# Minibinder designs against an E2 ubiquitin-conjugating enzyme

Target, a eukaryotic E2 ubiquitin-conjugating enzyme: MAASQASLLLQKQLKDLCKRPVDGFSAGLVDETNVFKWNVTIMGPPDTLYDGGFFNASMSFPSNYPQSPPTVKFTSEMWHPNVYEDGTVCISILHPPGEDPNGYEHASERWSPVHTVESIVLSIISMLSSPNDESPANVDAAKEWRETRDEFRRKVRRCVRRSQEML

Starting binder: QRSSRRSFSLQFYLQLFAGPNFRRLLRLMRRKLRRNGDDDEDEEERRMRKFRRKFEKIRASGEFTEESEELIEEAREFLKRVLRQ

Backbone model:
Amino acid sequence: MAASQASLLLQKQLKDLCKRPVDGFSAGLVDETNVFKWNVTIMGPPDTLYDGGFFNASMSFPSNYPQSPPTVKFTSEMWHPNVYEDGTVCISILHPPGEDPNGYEHASERWSPVHTVESIVLSIISMLSSPNDESPANVDAAKEWRETRDEFRRKVRRCVRRSQEML
Amino acid sequence: QRSSRRSFSLQFYLQLFAGPNFRRLLRLMRRKLRRNGDDDEDEEERRMRKFRRKFEKIRASGEFTEESEELIEEAREFLKRVLRQ
Repeated sequence: MAASQASLLLQKQLKDLCKRPVDGFSAGLVDETNVFKWNVTIMGPPDTLYDGGFFNASMSFPSNYPQSPPTVKFTSEMWHPNVYEDGTVCISILHPPGEDPNGYEHASERWSPVHTVESIVLSIISMLSSPNDESPANVDAAKEWRETRDEFRRKVRRCVRRSQEML
Repeated sequence: QRSSRRSFSLQFYLQLFAGPNFRRLLRLMRRKLRRNGDDDEDEEERRMRKFRRKFEKIRASGEFTEESEELIEEAREFLKRVLRQ
């Protein structure tokens, strides 16, 4: 049985991450027999409220990767305008290519097959530094971020402390 | 079976210890030890750096299939002890 394109690409990306580790995250497989499911620890960017965090997330890849994006879900508690309450990350590069049902995103901002585990996770790290409050996944977090920043900070710092316990 | 113990792969620990993320891990450990008033900060740092050297040796050799289950388990138990105090 020949390995799929998706499997070969993901195996290469994992090998490359071990050969040249990336500042800001560490990644591995949930189960060594399944290259389509990853655990990633995303480290809170310095000079943000998330500093000191070691946030766990899962990445689930479709069989037609890289034609379709993975789903990325924080498994550590996370408080952020662009992360759903269930942990699902909502950023444009993770949205399927083509039509945006609400018309808010250009096709060029959505998923492209050139994205890798590295580029996706670096985009999530950028999201932690710069929330997009125009179309929030978590309305309560977006409201606190805009209007009651001290309350937002308090909830984020709790998430940071809890993430350190999960490491 | 209250909670499953997370089992991180060799690839994860290589990236955590043998690369730029080590300084973030070391900073977190130092902060935890200071808050608990632990006088053994230097000894724990020496232990952390020993893990780094072991994982760097594995990464440099390129023999990822020679991972030591014992090394991974030792690293996991060490981190649990110093970070969850």

All structures and binding outcomes here came from computation, not from experiment.

## Helix 1 and the start of helix 2

The first design, Q11->Y/F64->I, left predicted affinity about level with the starting binder, which remained the incumbent. In binder helix 1, tyrosine lay against the target's L14 and C18 just as glutamine had, so the ring found no new partner. Binder loop position 64 had no steady target contact with either side chain.

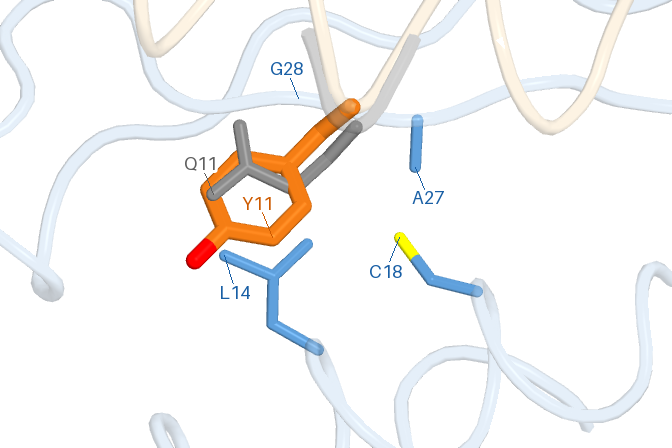
Q11->Y near target L14 and C18, with the old side chain gray, the new one orange and target residues blue. In every panel, a dashed line is a polar contact in that particular model; a bond that most other predictions lack is treated as absent in the text.

N21->Y decreased predicted affinity. The binder's N21, early in helix 2, had hydrogen-bonded to target S26 and the backbone of V22, G24 and F25. Tyrosine kept only the contact with target M43, and the pose shifted. A small amide can both donate and accept hydrogen bonds at close range, which probably suited this stretch of backbone.

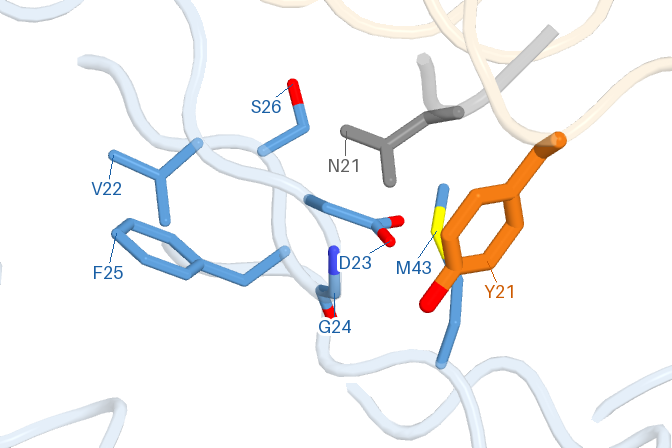
N21->Y beside target V22 through S26 and M43.

The calculation strongly disfavored F12->H/R59->Y. Binder F12 had rested on target S26 and T41. Histidine left T41, spread along S26 to G28, N39 and V40, and formed hydrogen bonds there, while binder N21 lost its bond to S26. In helix 3, tyrosine preserved R59's hydrogen bond to the target's K19 backbone. Burying a more polar ring at position 12 may have been costly, but neither mutation was tested alone.

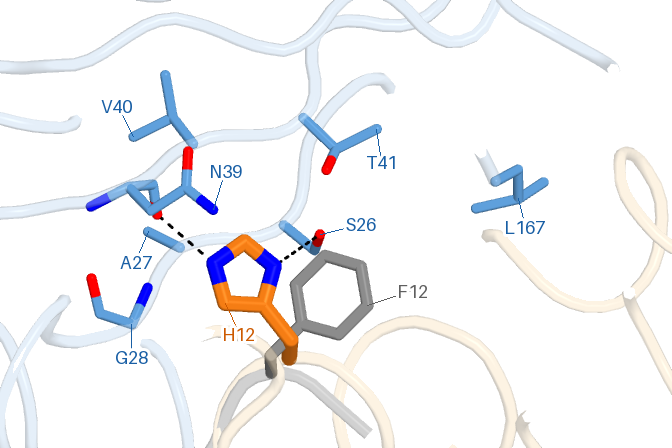
F12->H among target S26, A27, G28, N39, V40 and T41.

With Q11->R, predicted affinity fell. Arginine stayed against target L14 and C18 and added a salt bridge to E32, but binder N21 again lost its bond to target S26. An exposed salt bridge often gains little, and this one may not have repaid that loss.

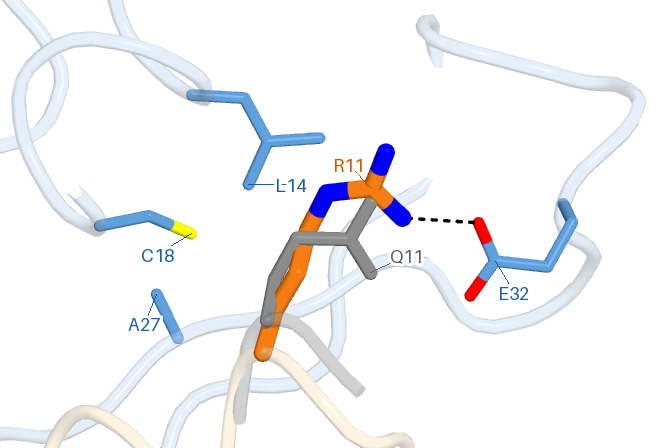
Q11->R with target L14, C18 and E32.

## The terminal loops and helix 1

S9->A/R84->Y brought a large decrease in predicted affinity. Binder S9 had only grazed target G28 and L29, and alanine made no steady contact. Near the binder's C-terminus, R84 had hydrogen-bonded to the backbone of target E165, M166 and L167, whereas tyrosine merely leaned on E165. The pose shifted, and helix 1 lost contacts with target L14, L17 and S26. Either mutation could have been responsible.

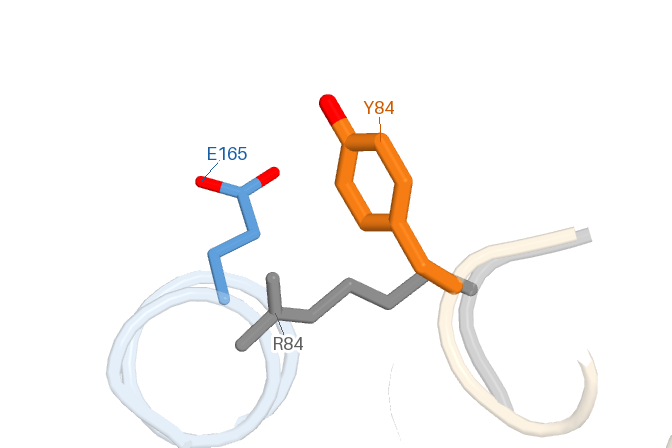
R84->Y near target E165, with the old binder laid onto the new pose.

R6->L/F12->I was also heavily disfavored by the calculation. Binder position 6 had no steady target contact before or after. Isoleucine at 12 touched target S26 and A27 but no longer reached T41, and binder N21's bond to S26 disappeared. A broad, nonpolar ring may fit this strand surface best, though the accompanying mutation left that uncertain.

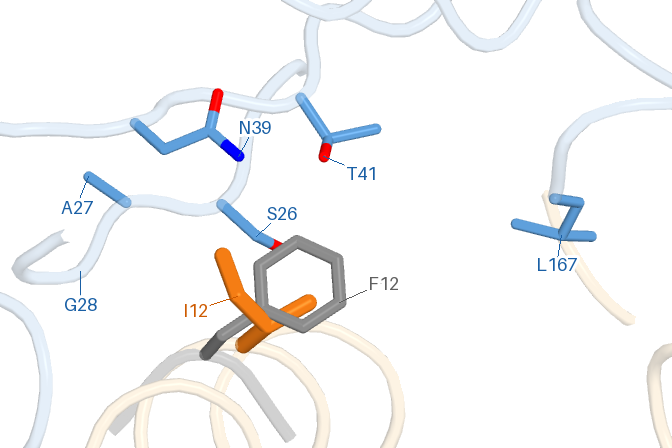
F12->I near target S26, A27 and T41.

## Helix 2 and the surface around target M43 and F54

Predicted affinity dropped sharply with R24->A/L25->I. Binder R24 had formed a salt bridge with target D23, lain along M43 and hydrogen-bonded to the G44 backbone. Alanine only brushed M43. Isoleucine at 25 met target F54 more fully than leucine had, so the stripped side chain at 24 seemed the likelier cause.

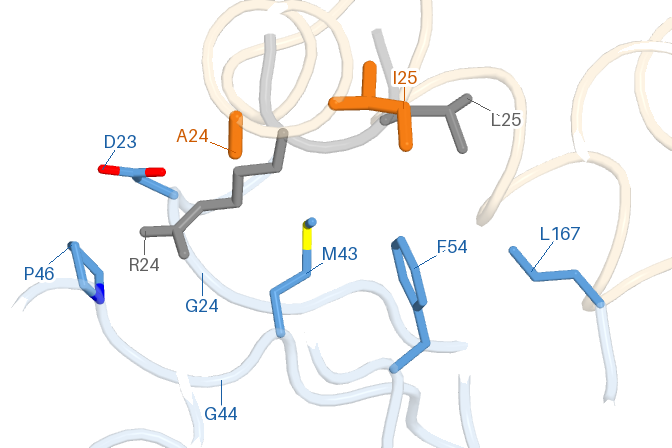
R24->A/L25->I with target D23, M43, G44 and F54.

R24->Y/L28->V increased predicted affinity and became the incumbent. Tyrosine gave up the salt bridge to target D23, but covered M43, G44, G52 and F54 and hydrogen-bonded to the backbone of G44, G52 and G53. Glycines leave their backbone accessible, which can suit a flat ring with a polar tip. One helical turn along, valine kept leucine's contact with target F54 and exchanged Q164 for G52. The gain belonged to the pair.

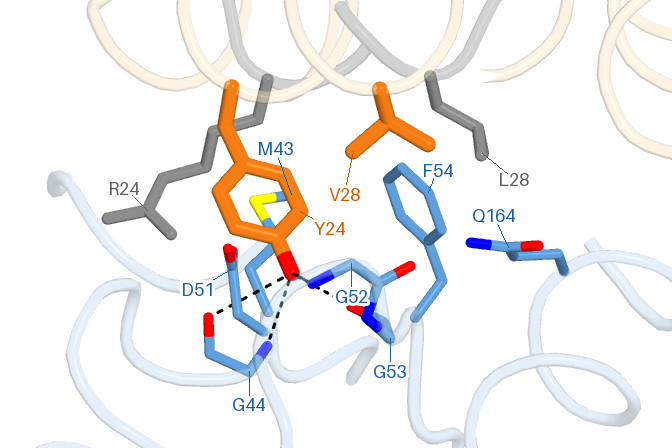
R24->Y/L28->V against target M43, G44, G52, G53 and F54.

N21->G lowered predicted affinity. Glycine lost the binder's hydrogen bonds to target V22, G24, F25 and S26 and scarcely reached M43. The pose moved, and helix 1 lost contacts with target L14, L17 and S26. Since both a larger and a smaller residue had displaced the binder, the asparagine's bonds appeared to set its position.

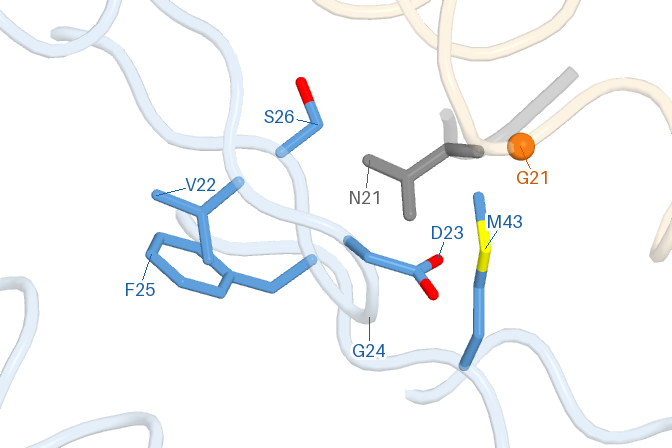
N21->G beside target V22 through S26 and M43.

Y24->R/R84->S made no appreciable difference to predicted affinity, so the incumbent kept Y24 and R84. Arginine at 24 recovered its contacts with target D23, M43 and G44, and binder V28 and K32 gained contact with target Q164. Serine at 84 lost the backbone bond to target E165. Position 24 thus seemed to accept either long side chain alongside V28, which cautioned against crediting tyrosine alone for the earlier gain.

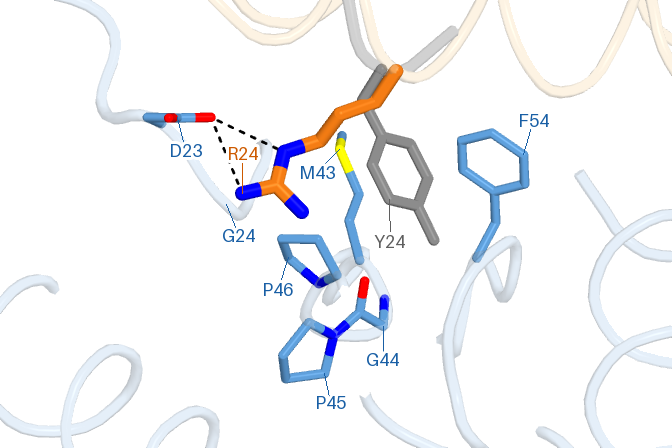
Y24->R with target D23, M43, G44 and F54.

## The periphery and the helix 1 contacts

S4->T was neither favored nor disfavored by the calculation, and was not kept. Neither small hydroxyl side chain made steady target contact from the binder's N-terminal loop.

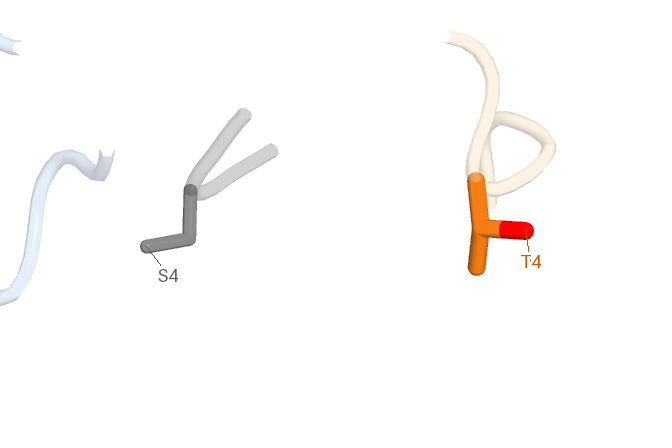
S4->T, with the old binder laid onto the new pose and no target residue close enough to draw.

The calculation favored F51->L, which joined Y24 and V28 in the new incumbent. Neither residue at this position in binder helix 3 touched the target steadily. Elsewhere, binder F8 left target N39, F8 and F12 gained target L167, and binder L14 met target C18. The smaller side chain may have adjusted the binder's own packing, but no direct contact explained the result.

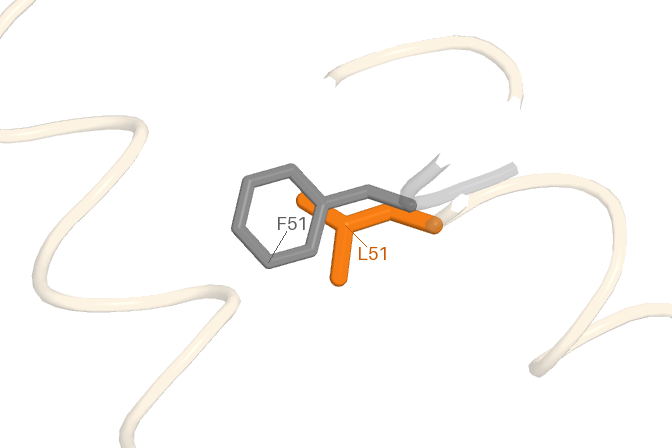
F51->L, with no target residue close enough to draw.

R84->L left predicted affinity essentially unchanged and was not carried forward. Leucine still rested on target E165 but could not make arginine's hydrogen bonds to the E165 and L167 backbone. Those bonds appeared dispensable, so their loss alone was unlikely to explain the earlier result with S9->A/R84->Y.

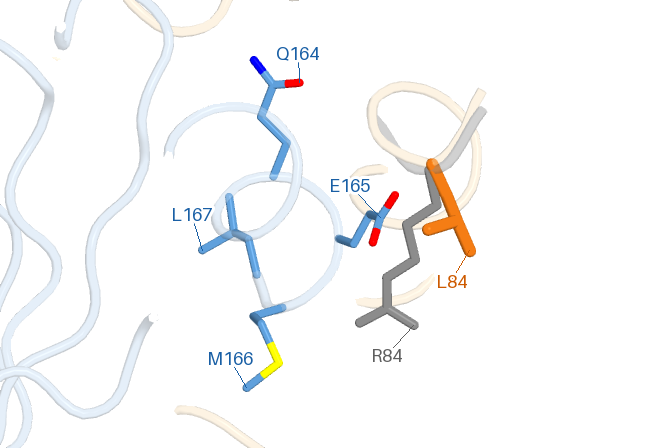
R84->L near target Q164 through L167.

For Q15->D/R84->L, predicted affinity decreased. Binder Q15 had touched target L17, P21, S26 and A27 and hydrogen-bonded to the A27 backbone. Aspartate bonded to S26 instead and lost L17 and A27, while neighboring helix 1 contacts with target L14, C18 and S26 fell away. Leucine at 84 lay against target Q164 and E165. Because R84->L alone had been neutral, the loss pointed to aspartate, which is shorter, charged and unable to donate a side-chain hydrogen bond.

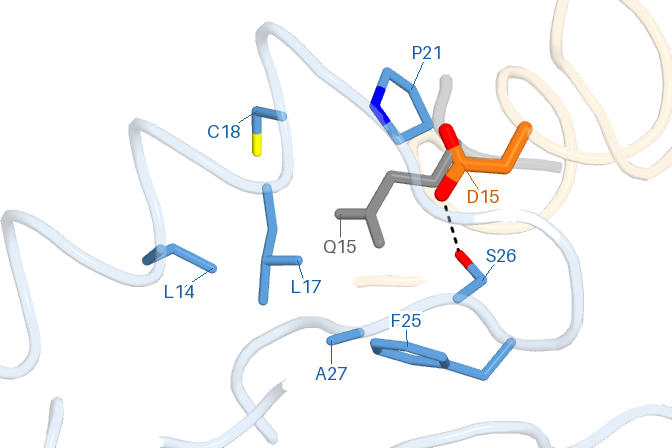
Q15->D among target L17, P21, S26 and A27.

N36->I had no clear effect on predicted affinity, and the incumbent stood. This position in binder helix 2 made no steady target contact, whether polar or hydrophobic.

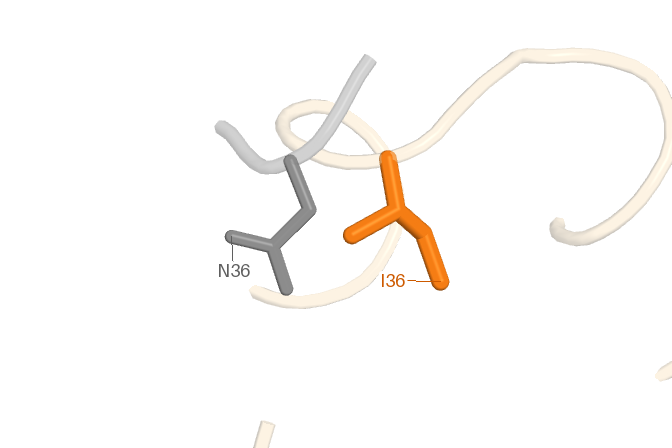
N36->I, with no target residue close enough to draw.

## What this target wants from a binder

The best design carried R24->Y/L28->V/F51->L. It had a confidently modelled interface and higher predicted affinity than the start.

Final binder: QRSSRRSFSLQFYLQLFAGPNFRYLLRVMRRKLRRNGDDDEDEEERRMRKLRRKFEKIRASGEFTEESEELIEEAREFLKRVLRQ

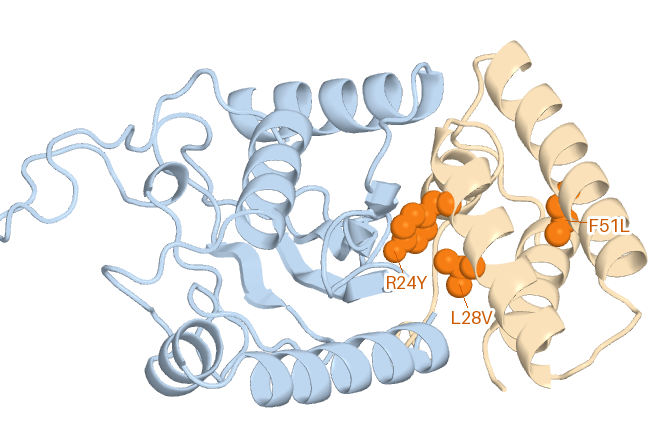
The final complex, with the target pale blue, the binder pale orange and the side chains that differ from the start as orange spheres.

The predictions favored amide side chains against the target's V22 to A27 stretch: asparagine at binder position 21 and glutamine at 15. They also pointed to phenylalanine at 12, over target S26 and T41, although it was only replaced in paired mutations. On the target's M43, G52 and F54 surface, they favored a long side chain able to hydrogen-bond at binder position 24, tyrosine or arginine, together with valine at 28. Leucine was preferred to phenylalanine at 51, apparently through an indirect effect.

Binder positions 4, 36 and 64 tolerated the substitutions tried, as did 11 with tyrosine and 84 with leucine or serine. The calculation disfavored tyrosine or glycine at 21, arginine at 11 and aspartate at 15. The largest predicted losses came in pairs that replaced F12, cut position 24 to alanine, or combined A9 with Y84. New contacts were no guarantee of higher predicted affinity, particularly when binder N21 lost its hydrogen bond to target S26.